A leucine on one of the target's helices lay at the heart of this site, in a largely nonpolar patch bordered by a glutamate and an arginine. The target was a GPP34 family phosphoprotein from Streptomycetaceae, and the binder was a nanobody of 123 residues. All structures and binding effects described here were predicted by computer, and none was measured in a laboratory.

Target sequence: MTLVIELRRGASTARTGRKSGPRPAAGVLERIVVDGELWAALETLGRHRLPTLADVDPYGETLLRGEAVDRMVRELEGSDLARLRGAESQAVSTLLAWGLRCRADRDLRIAFSGD

Starting nanobody: EVQLVESGGGLVQPGGSLRLSCAASGFTLNPFTSIGWVRRAPGKGEELVARLIRVIDTTYYADSVKGRFTISADISKNTAYLQMNSLRVEDTAVYYCARFKRFDLTSIDDAIWGQGTLVTVSS

Structure prediction before any mutation:
Amino acid sequence: MTLVIELRRGASTARTGRKSGPRPAAGVLERIVVDGELWAALETLGRHRLPTLADVDPYGETLLRGEAVDRMVRELEGSDLARLRGAESQAVSTLLAWGLRCRADRDLRIAFSGD
Amino acid sequence: EVQLVESGGGLVQPGGSLRLSCAASGFTLNPFTSIGWVRRAPGKGEELVARLIRVIDTTYYADSVKGRFTISADISKNTAYLQMNSLRVEDTAVYYCARFKRFDLTSIDDAIWGQGTLVTVSS
């Protein structure tokens, strides 16, 4: 099951009207593609301990920002991350690092795109 | 079981240097490790001195020690260090190594602590 995960910078002021042509956020800073590693990590750590990540839609779009990212980080803090191995550990390390960057820069968000 | 064992404390003159070591056992220093040093001066509360969060390769230092102290880790020896330069009398304290469960830079909640090592800075 393929999932694209991106760290994005949000568009800061383009909300009320469109005064010129499209202005998509040039906002994808980093991207990873996982193929089951995240779900395997949730099984290893316990899905009930990680409800924020467990609620990511494997077939659609999920956006985490602000308090949702903070919840993800707290849930990971409460988990026995040493049990993760290989690609599970890599995926979770990336998400944790991005979550901490989002805490430090509130314009950042994490987007999950399933297929 | 998780243990942290500090060493390297002692008596030193003002302006001197010491290197504290924190040997970890029962866990491996890994990308998820947040480790640091907390001190208790006589009659004072706890002060977070320095912290390393490996997953973001980021350090924190208390204002009182910035530019003088350096935290580091040697993964192959499963050991963290605090290099303390230009020591002052007010640096006199028991220094504790701590492994933090949280990834906040400044919170000392939910930590596993070592026994401490005494640093005395005296002329």

Residues are numbered sequentially along each chain, without an antibody numbering scheme. That central leucine was the target's L96. In the starting design, F32 of CDR1 rested against it and against target L81, V92 and S93. From CDR2, V55 met target S93, L96 and A97, while I56 met A97 and L100. In CDR3, F103 lay against target E77, L96 and L100, and D104 formed a salt bridge with the target's R103.

The first mutant carried V55I, in CDR2. With this replacement, predicted binding weakened. Valine had fitted against target S93, L96 and A97, whereas the isoleucine mutant could not be placed reliably on the target. Isoleucine is only one carbon larger, so the space against this helix was probably already filled.

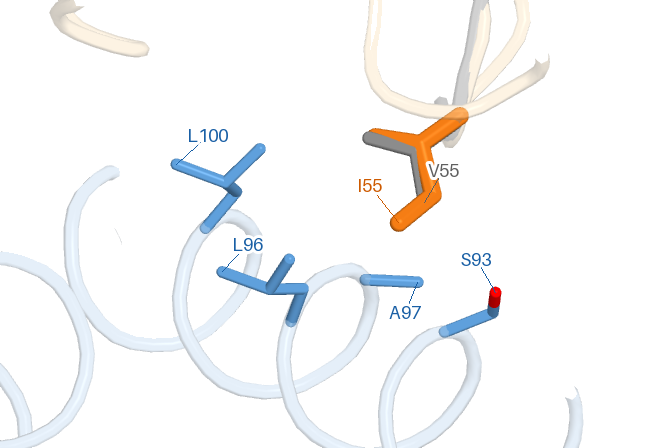
V55I is shown beside target S93, L96, A97 and L100, with the old side chain in gray, the new one in orange and target residues in blue. Dashes in these pictures mark polar contacts in a single prediction; the text goes by what most predictions agree on, which may be fewer bonds.

Under K101T, in CDR3, computed affinity for the target went down. The lysine had only grazed target E77, yet the mutant had no dependable bound arrangement. So faint a contact explained little. Threonine branches close to the backbone and may have altered the shape of the loop.

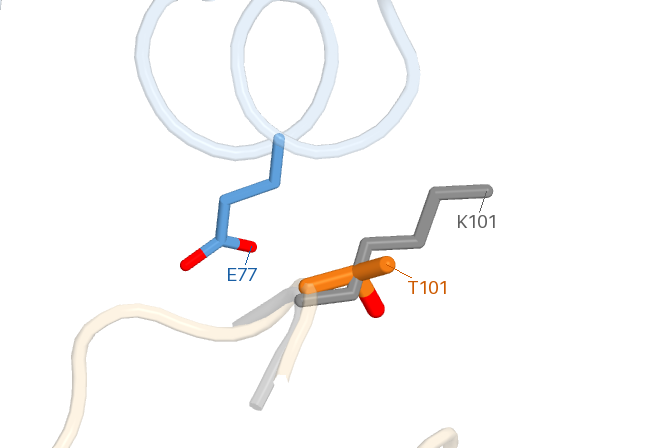
K101T is shown with target E77.

Adding V55Y to the binder was expected to make binding weaker. Valine's fit against target S93, L96 and A97 gave way to an uncertain placement of the whole nanobody. Two larger side chains had now fared worse here, which suggested a shallow spot suited to a compact residue.

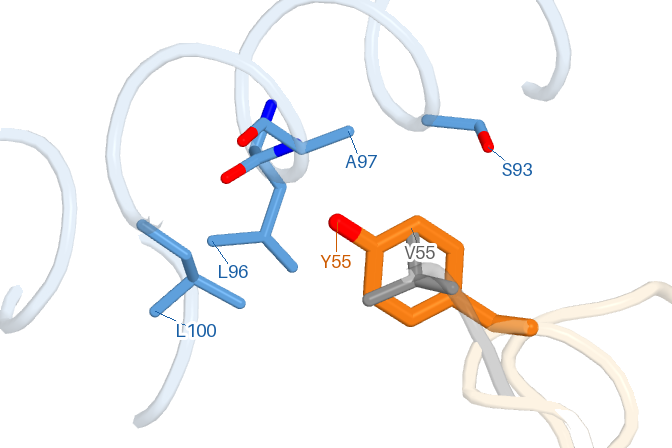
V55Y is shown with target S93, L96, A97 and L100.

For K101P, the predicted verdict on binding was unfavorable, and the starting nanobody remained the best design so far. Lysine had made glancing contact with target E77, and with proline no trustworthy complex emerged. Proline restricts the backbone and removes its amide hydrogen, so a distorted CDR3 was again a plausible cause.

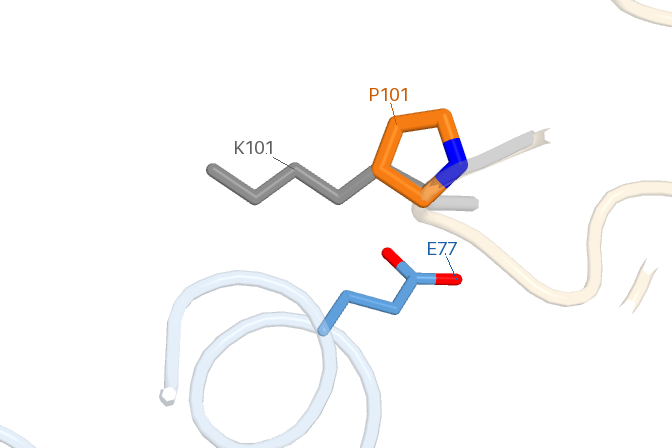
K101P is laid onto the earlier design's pose, near target E77.

Modelled binding of the target improved after F103Y, in CDR3. Like the phenylalanine, the tyrosine lay against target E77, L96 and L100 and made a backbone hydrogen bond to E77. Elsewhere, the binder's V55 lost its contact with target A97. These contacts did not explain the gain, although a ring with a polar tip may suit a place where leucines meet charged residues. This mutant became the best design so far.

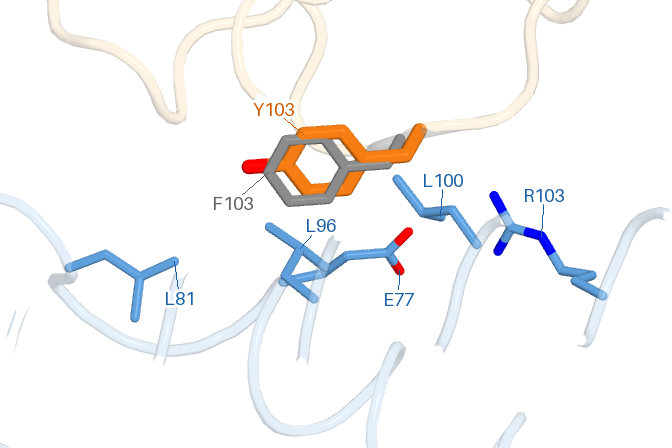
F103Y is shown among target E77, L81, L96, L100 and R103.

With D104P, at the next position in the loop, predicted binding weakened sharply. The aspartate had paired with target R103, and the mutant could not be positioned with any certainty. This replacement removed a charge and constrained the backbone at once, so the loss could not simply be assigned to the salt bridge. Proline may well have displaced the binder's neighboring Y103.

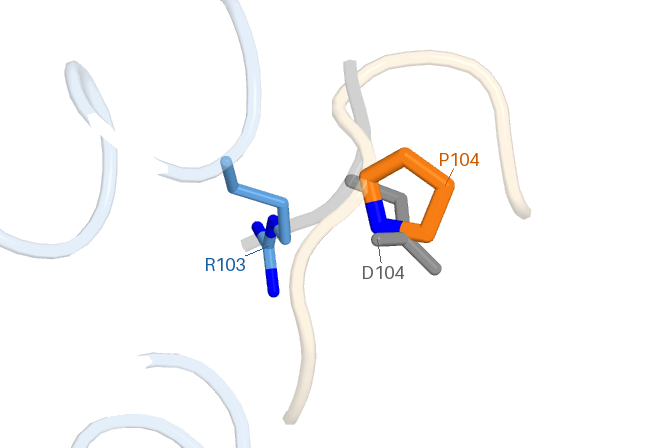
D104P is laid onto the earlier design's pose, near target R103.

Under F32Y, in CDR1, computed affinity fell steeply. Phenylalanine had nestled among target L81, V92, S93 and L96, but the tyrosine mutant found no convincing way to sit on the target. A hydroxyl is costly to bury without a hydrogen-bonding partner, and this mostly nonpolar pocket probably lacked either the partner or the room. The same chemical change had thus had opposite effects at binder positions 32 and 103.

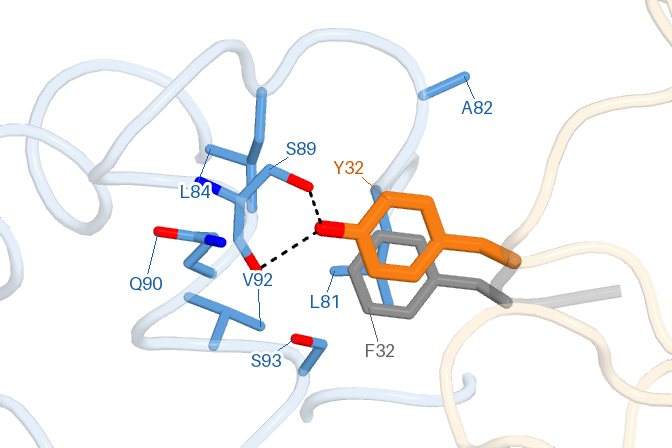
F32Y is shown among target L81, A82, L84, S89, Q90, V92 and S93.

Adding L29F, also in CDR1, was predicted to make binding tighter. Neither leucine nor phenylalanine kept any consistent contact with the target, although the binder's V55 regained its contact with target A97. The effect was presumably indirect, perhaps through better packing of CDR1 against the body of the nanobody. L29F joined F103Y in the best design so far.

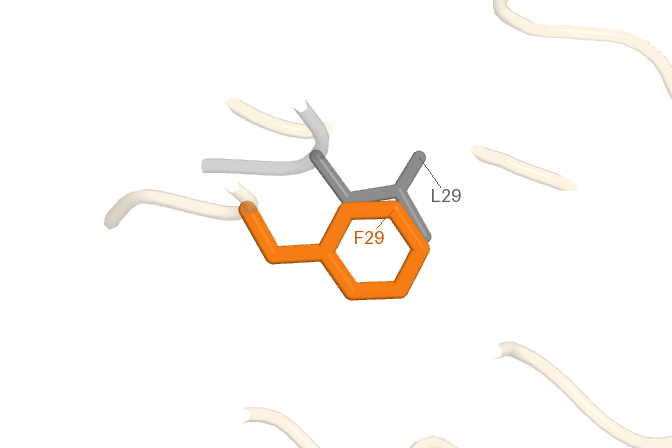
L29F is shown with no target residue close enough to be drawn.

For F32S, the computed verdict on binding was unfavorable. In the best design so far, the phenylalanine ring reached target L81, L84, S89, V92, S93 and L96, whereas serine retained only L81. A small polar side chain probably left the pocket mostly empty and gave up the benefit of burying its nonpolar surface.

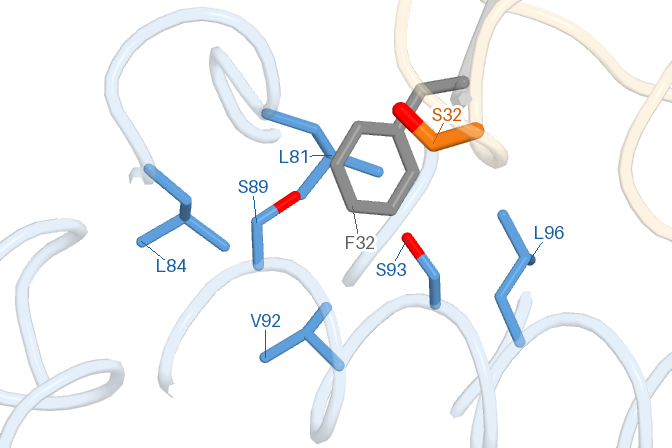
F32S is shown among target L81, L84, S89, V92, S93 and L96.

Predicted binding deteriorated greatly after F32I. Where phenylalanine had spanned the pocket from target L81 and L84 across to V92 and L96, isoleucine left the complex poorly defined. Being hydrophobic was evidently not enough. Together, the replacements at this position suggested a need for the length and flat shape of an unsubstituted ring.

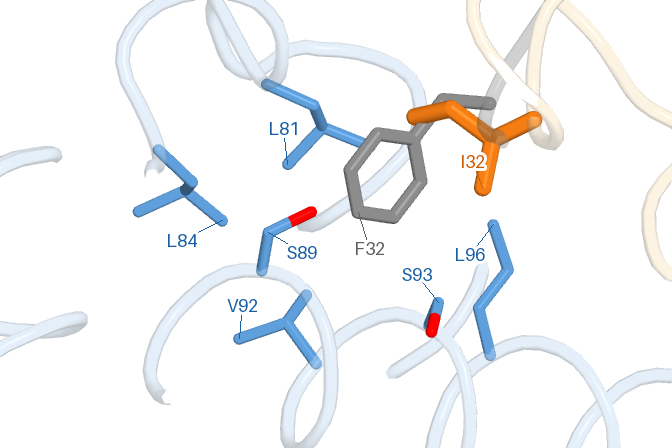
F32I is laid onto the earlier design's pose, among target L81, L84, S89, V92, S93 and L96.

With P31V, in CDR1, modelled binding improved. Proline had merely brushed target S89 and S93, while valine settled against S93. Its branched side chain may have supplied a better surface for the helix, and releasing proline's backbone constraint may also have helped. P31V was carried forward with L29F and F103Y in the best design so far.

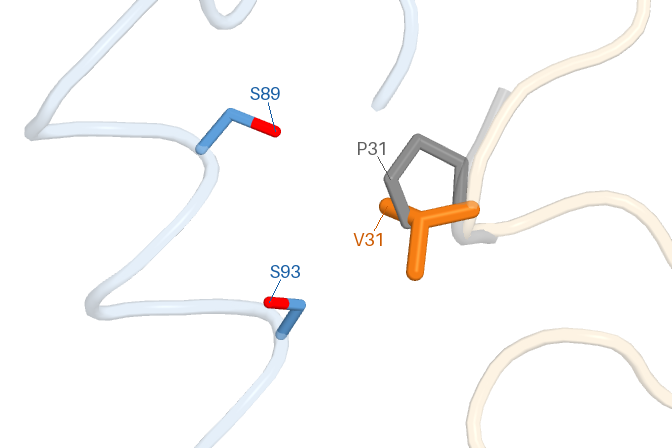
P31V is shown with target S89 and S93.

Under Y103A, predicted affinity for the target dropped a long way. The binder's tyrosine had covered target E77, L96 and L100, and by this stage it made backbone hydrogen bonds to both E77 and R103 of the target. The alanine mutant yielded no reliable complex. A methyl group could hardly replace the ring's packing, which probably also held the loop in place for those bonds.

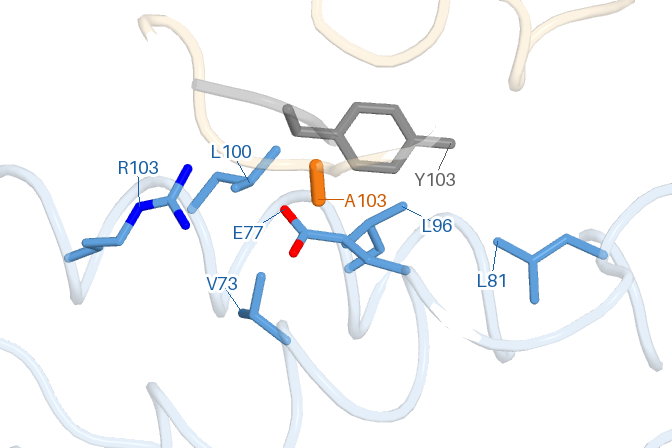
Y103A is laid onto the earlier design's pose, among target V73, E77, L81, L96, L100 and R103.

Adding V31N to the binder was expected to make binding weaker. Valine had pressed against target S93, and asparagine scarcely reached it. Both proline and asparagine had therefore made looser contact than valine and fared worse, which supported the idea that valine's own packing mattered, beyond the removal of proline.

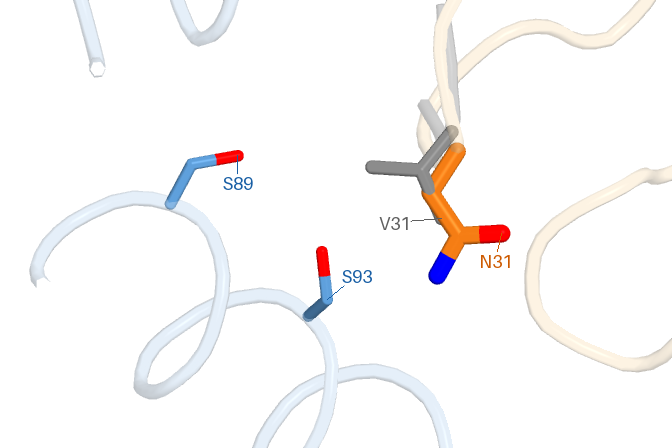
V31N is shown with target S89 and S93.

For N30Y, in CDR1, the predicted verdict on binding was strongly unfavorable. Asparagine had only skimmed target A82, whereas tyrosine lay against L81 and A82 and formed a hydrogen bond to the backbone of A82. The added contacts did not account for the result. The bulky ring might have disturbed the way CDR1 presented F32, but the firmer lesson was that more contact did not guarantee a better design.

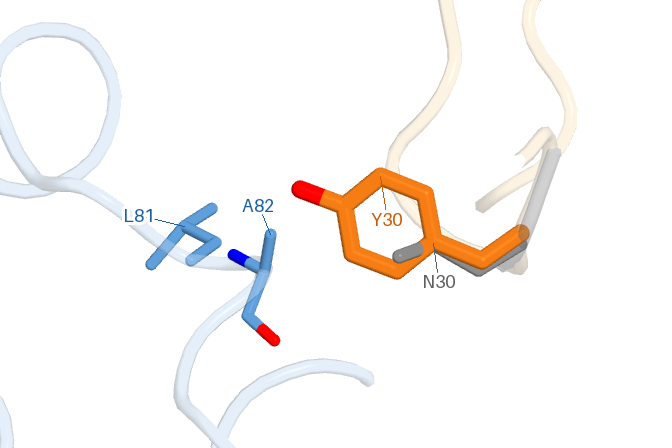
N30Y is shown with target L81 and A82.

Computed binding remained comparable after K101A, and the replacement was not kept. Alanine, like lysine, made only marginal contact with target E77. The long, positively charged side chain thus appeared dispensable, which strengthened the inference that threonine and proline had done their harm through the conformation of the loop.

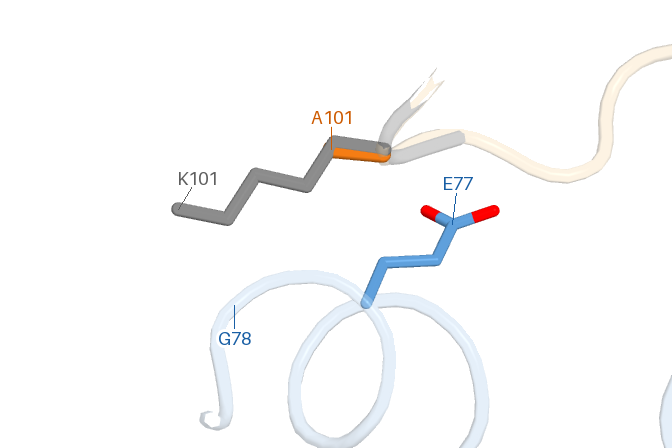
K101A is shown with target E77 and G78.

With Y103W, predicted binding weakened. Tryptophan kept tyrosine's packing against target E77, L96 and L100 and extended it to L76 and L81, but the backbone hydrogen bonds to target E77 and R103 disappeared. The larger ring system probably shifted the loop, gaining nonpolar contact at the expense of well-aligned polar bonds.

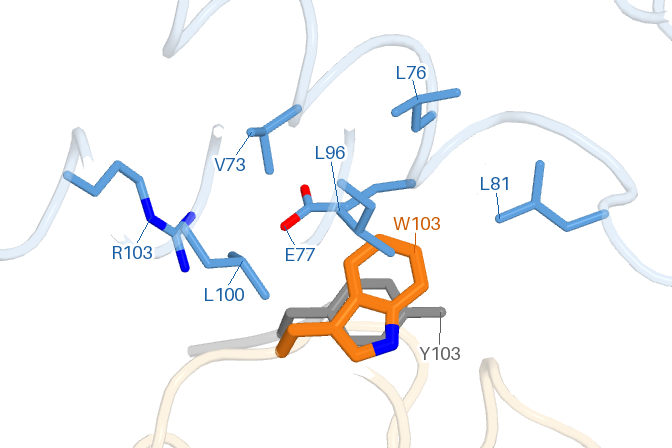
Y103W is shown among target V73, L76, E77, L81, L96, L100 and R103.

Under R102K, in CDR3, modelled affinity held steady. Arginine and lysine both leaned against target E77. Each offers a long chain with a positive end, and either seemed adequate beside this acidic residue. The best design so far retained its arginine.

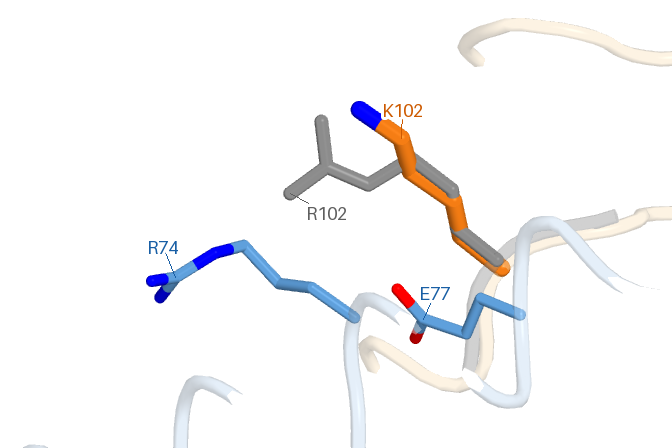
R102K is shown with target R74 and E77.

Adding Y103V to the binder was predicted to make binding much weaker. Tyrosine had combined packing against target E77, L96 and L100 with its backbone hydrogen bonds, while the valine mutant had no well-defined position on the target. Like alanine, valine was probably too short to cover the two leucines, despite being nonpolar.

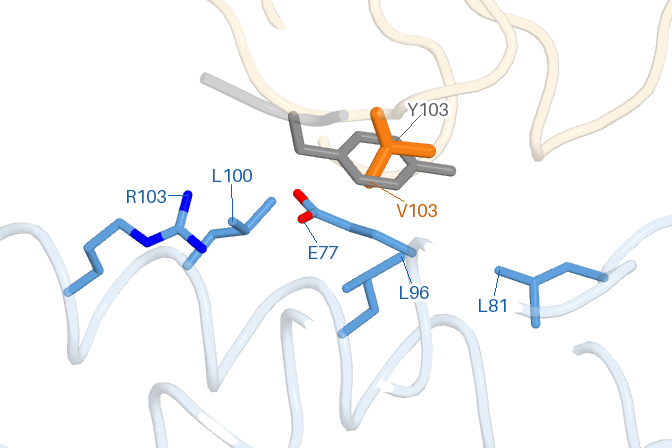
Y103V is shown among target E77, L81, L96, L100 and R103.

For D104S, the computed verdict on binding was neutral, and the aspartate stayed. It had formed a salt bridge with target R103 but had also sat near the like charge of target E77. Serine made only slight contact with R103, so the lost attraction and the relieved repulsion may have cancelled. This pointed to proline's effect on the backbone as the likelier problem in D104P.

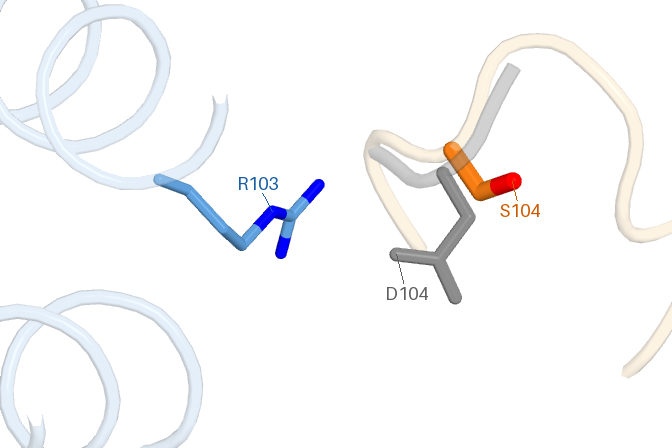
D104S is shown with target R103.

The best design overall carried L29F, P31V and F103Y. It was predicted to bind far better than the starting nanobody, and its interface was modelled with moderate confidence.

Final nanobody: EVQLVESGGGLVQPGGSLRLSCAASGFTFNVFTSIGWVRRAPGKGEELVARLIRVIDTTYYADSVKGRFTISADISKNTAYLQMNSLRVEDTAVYYCARFKRYDLTSIDDAIWGQGTLVTVSS

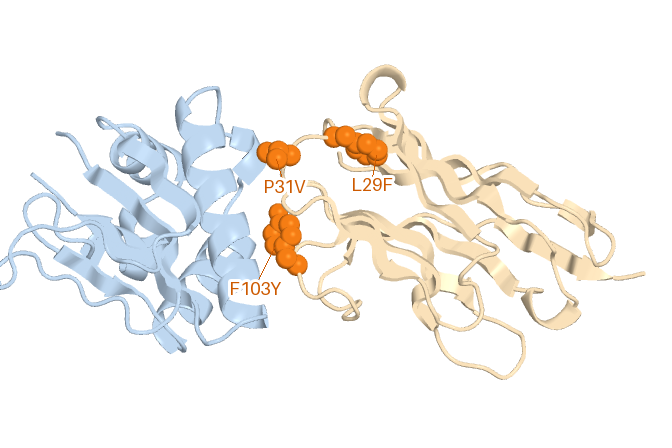
The final complex is shown with the target in pale blue, the binder in pale orange and the side chains that differ from the start as orange spheres.

Taken together, the predictions favored a binder with two aromatic anchors on the patch around target L96. Binder position 32 called for phenylalanine in the pocket lined by target L81, L84, V92 and L96, where a hydroxylated ring, a branched chain and a small polar residue all fared worse. Binder position 103 did best with tyrosine, which covered target L96 and L100 while keeping its backbone hydrogen bonds. Phenylalanine and tryptophan were poorer there, and short side chains much poorer.

Around these anchors, the predictions favored compact valines at binder positions 31 and 55, and phenylalanine at 29 in an apparently supporting role. The binder's I56 added nonpolar contact but was never varied. Charge seemed to matter less than shape, since the binder tolerated alanine at 101, lysine at 102 and serine at 104. The replacements to avoid were larger side chains at 55, tyrosine at 30, asparagine at 31, and those likely to reshape CDR3, namely threonine at 101 and proline at either 101 or 104.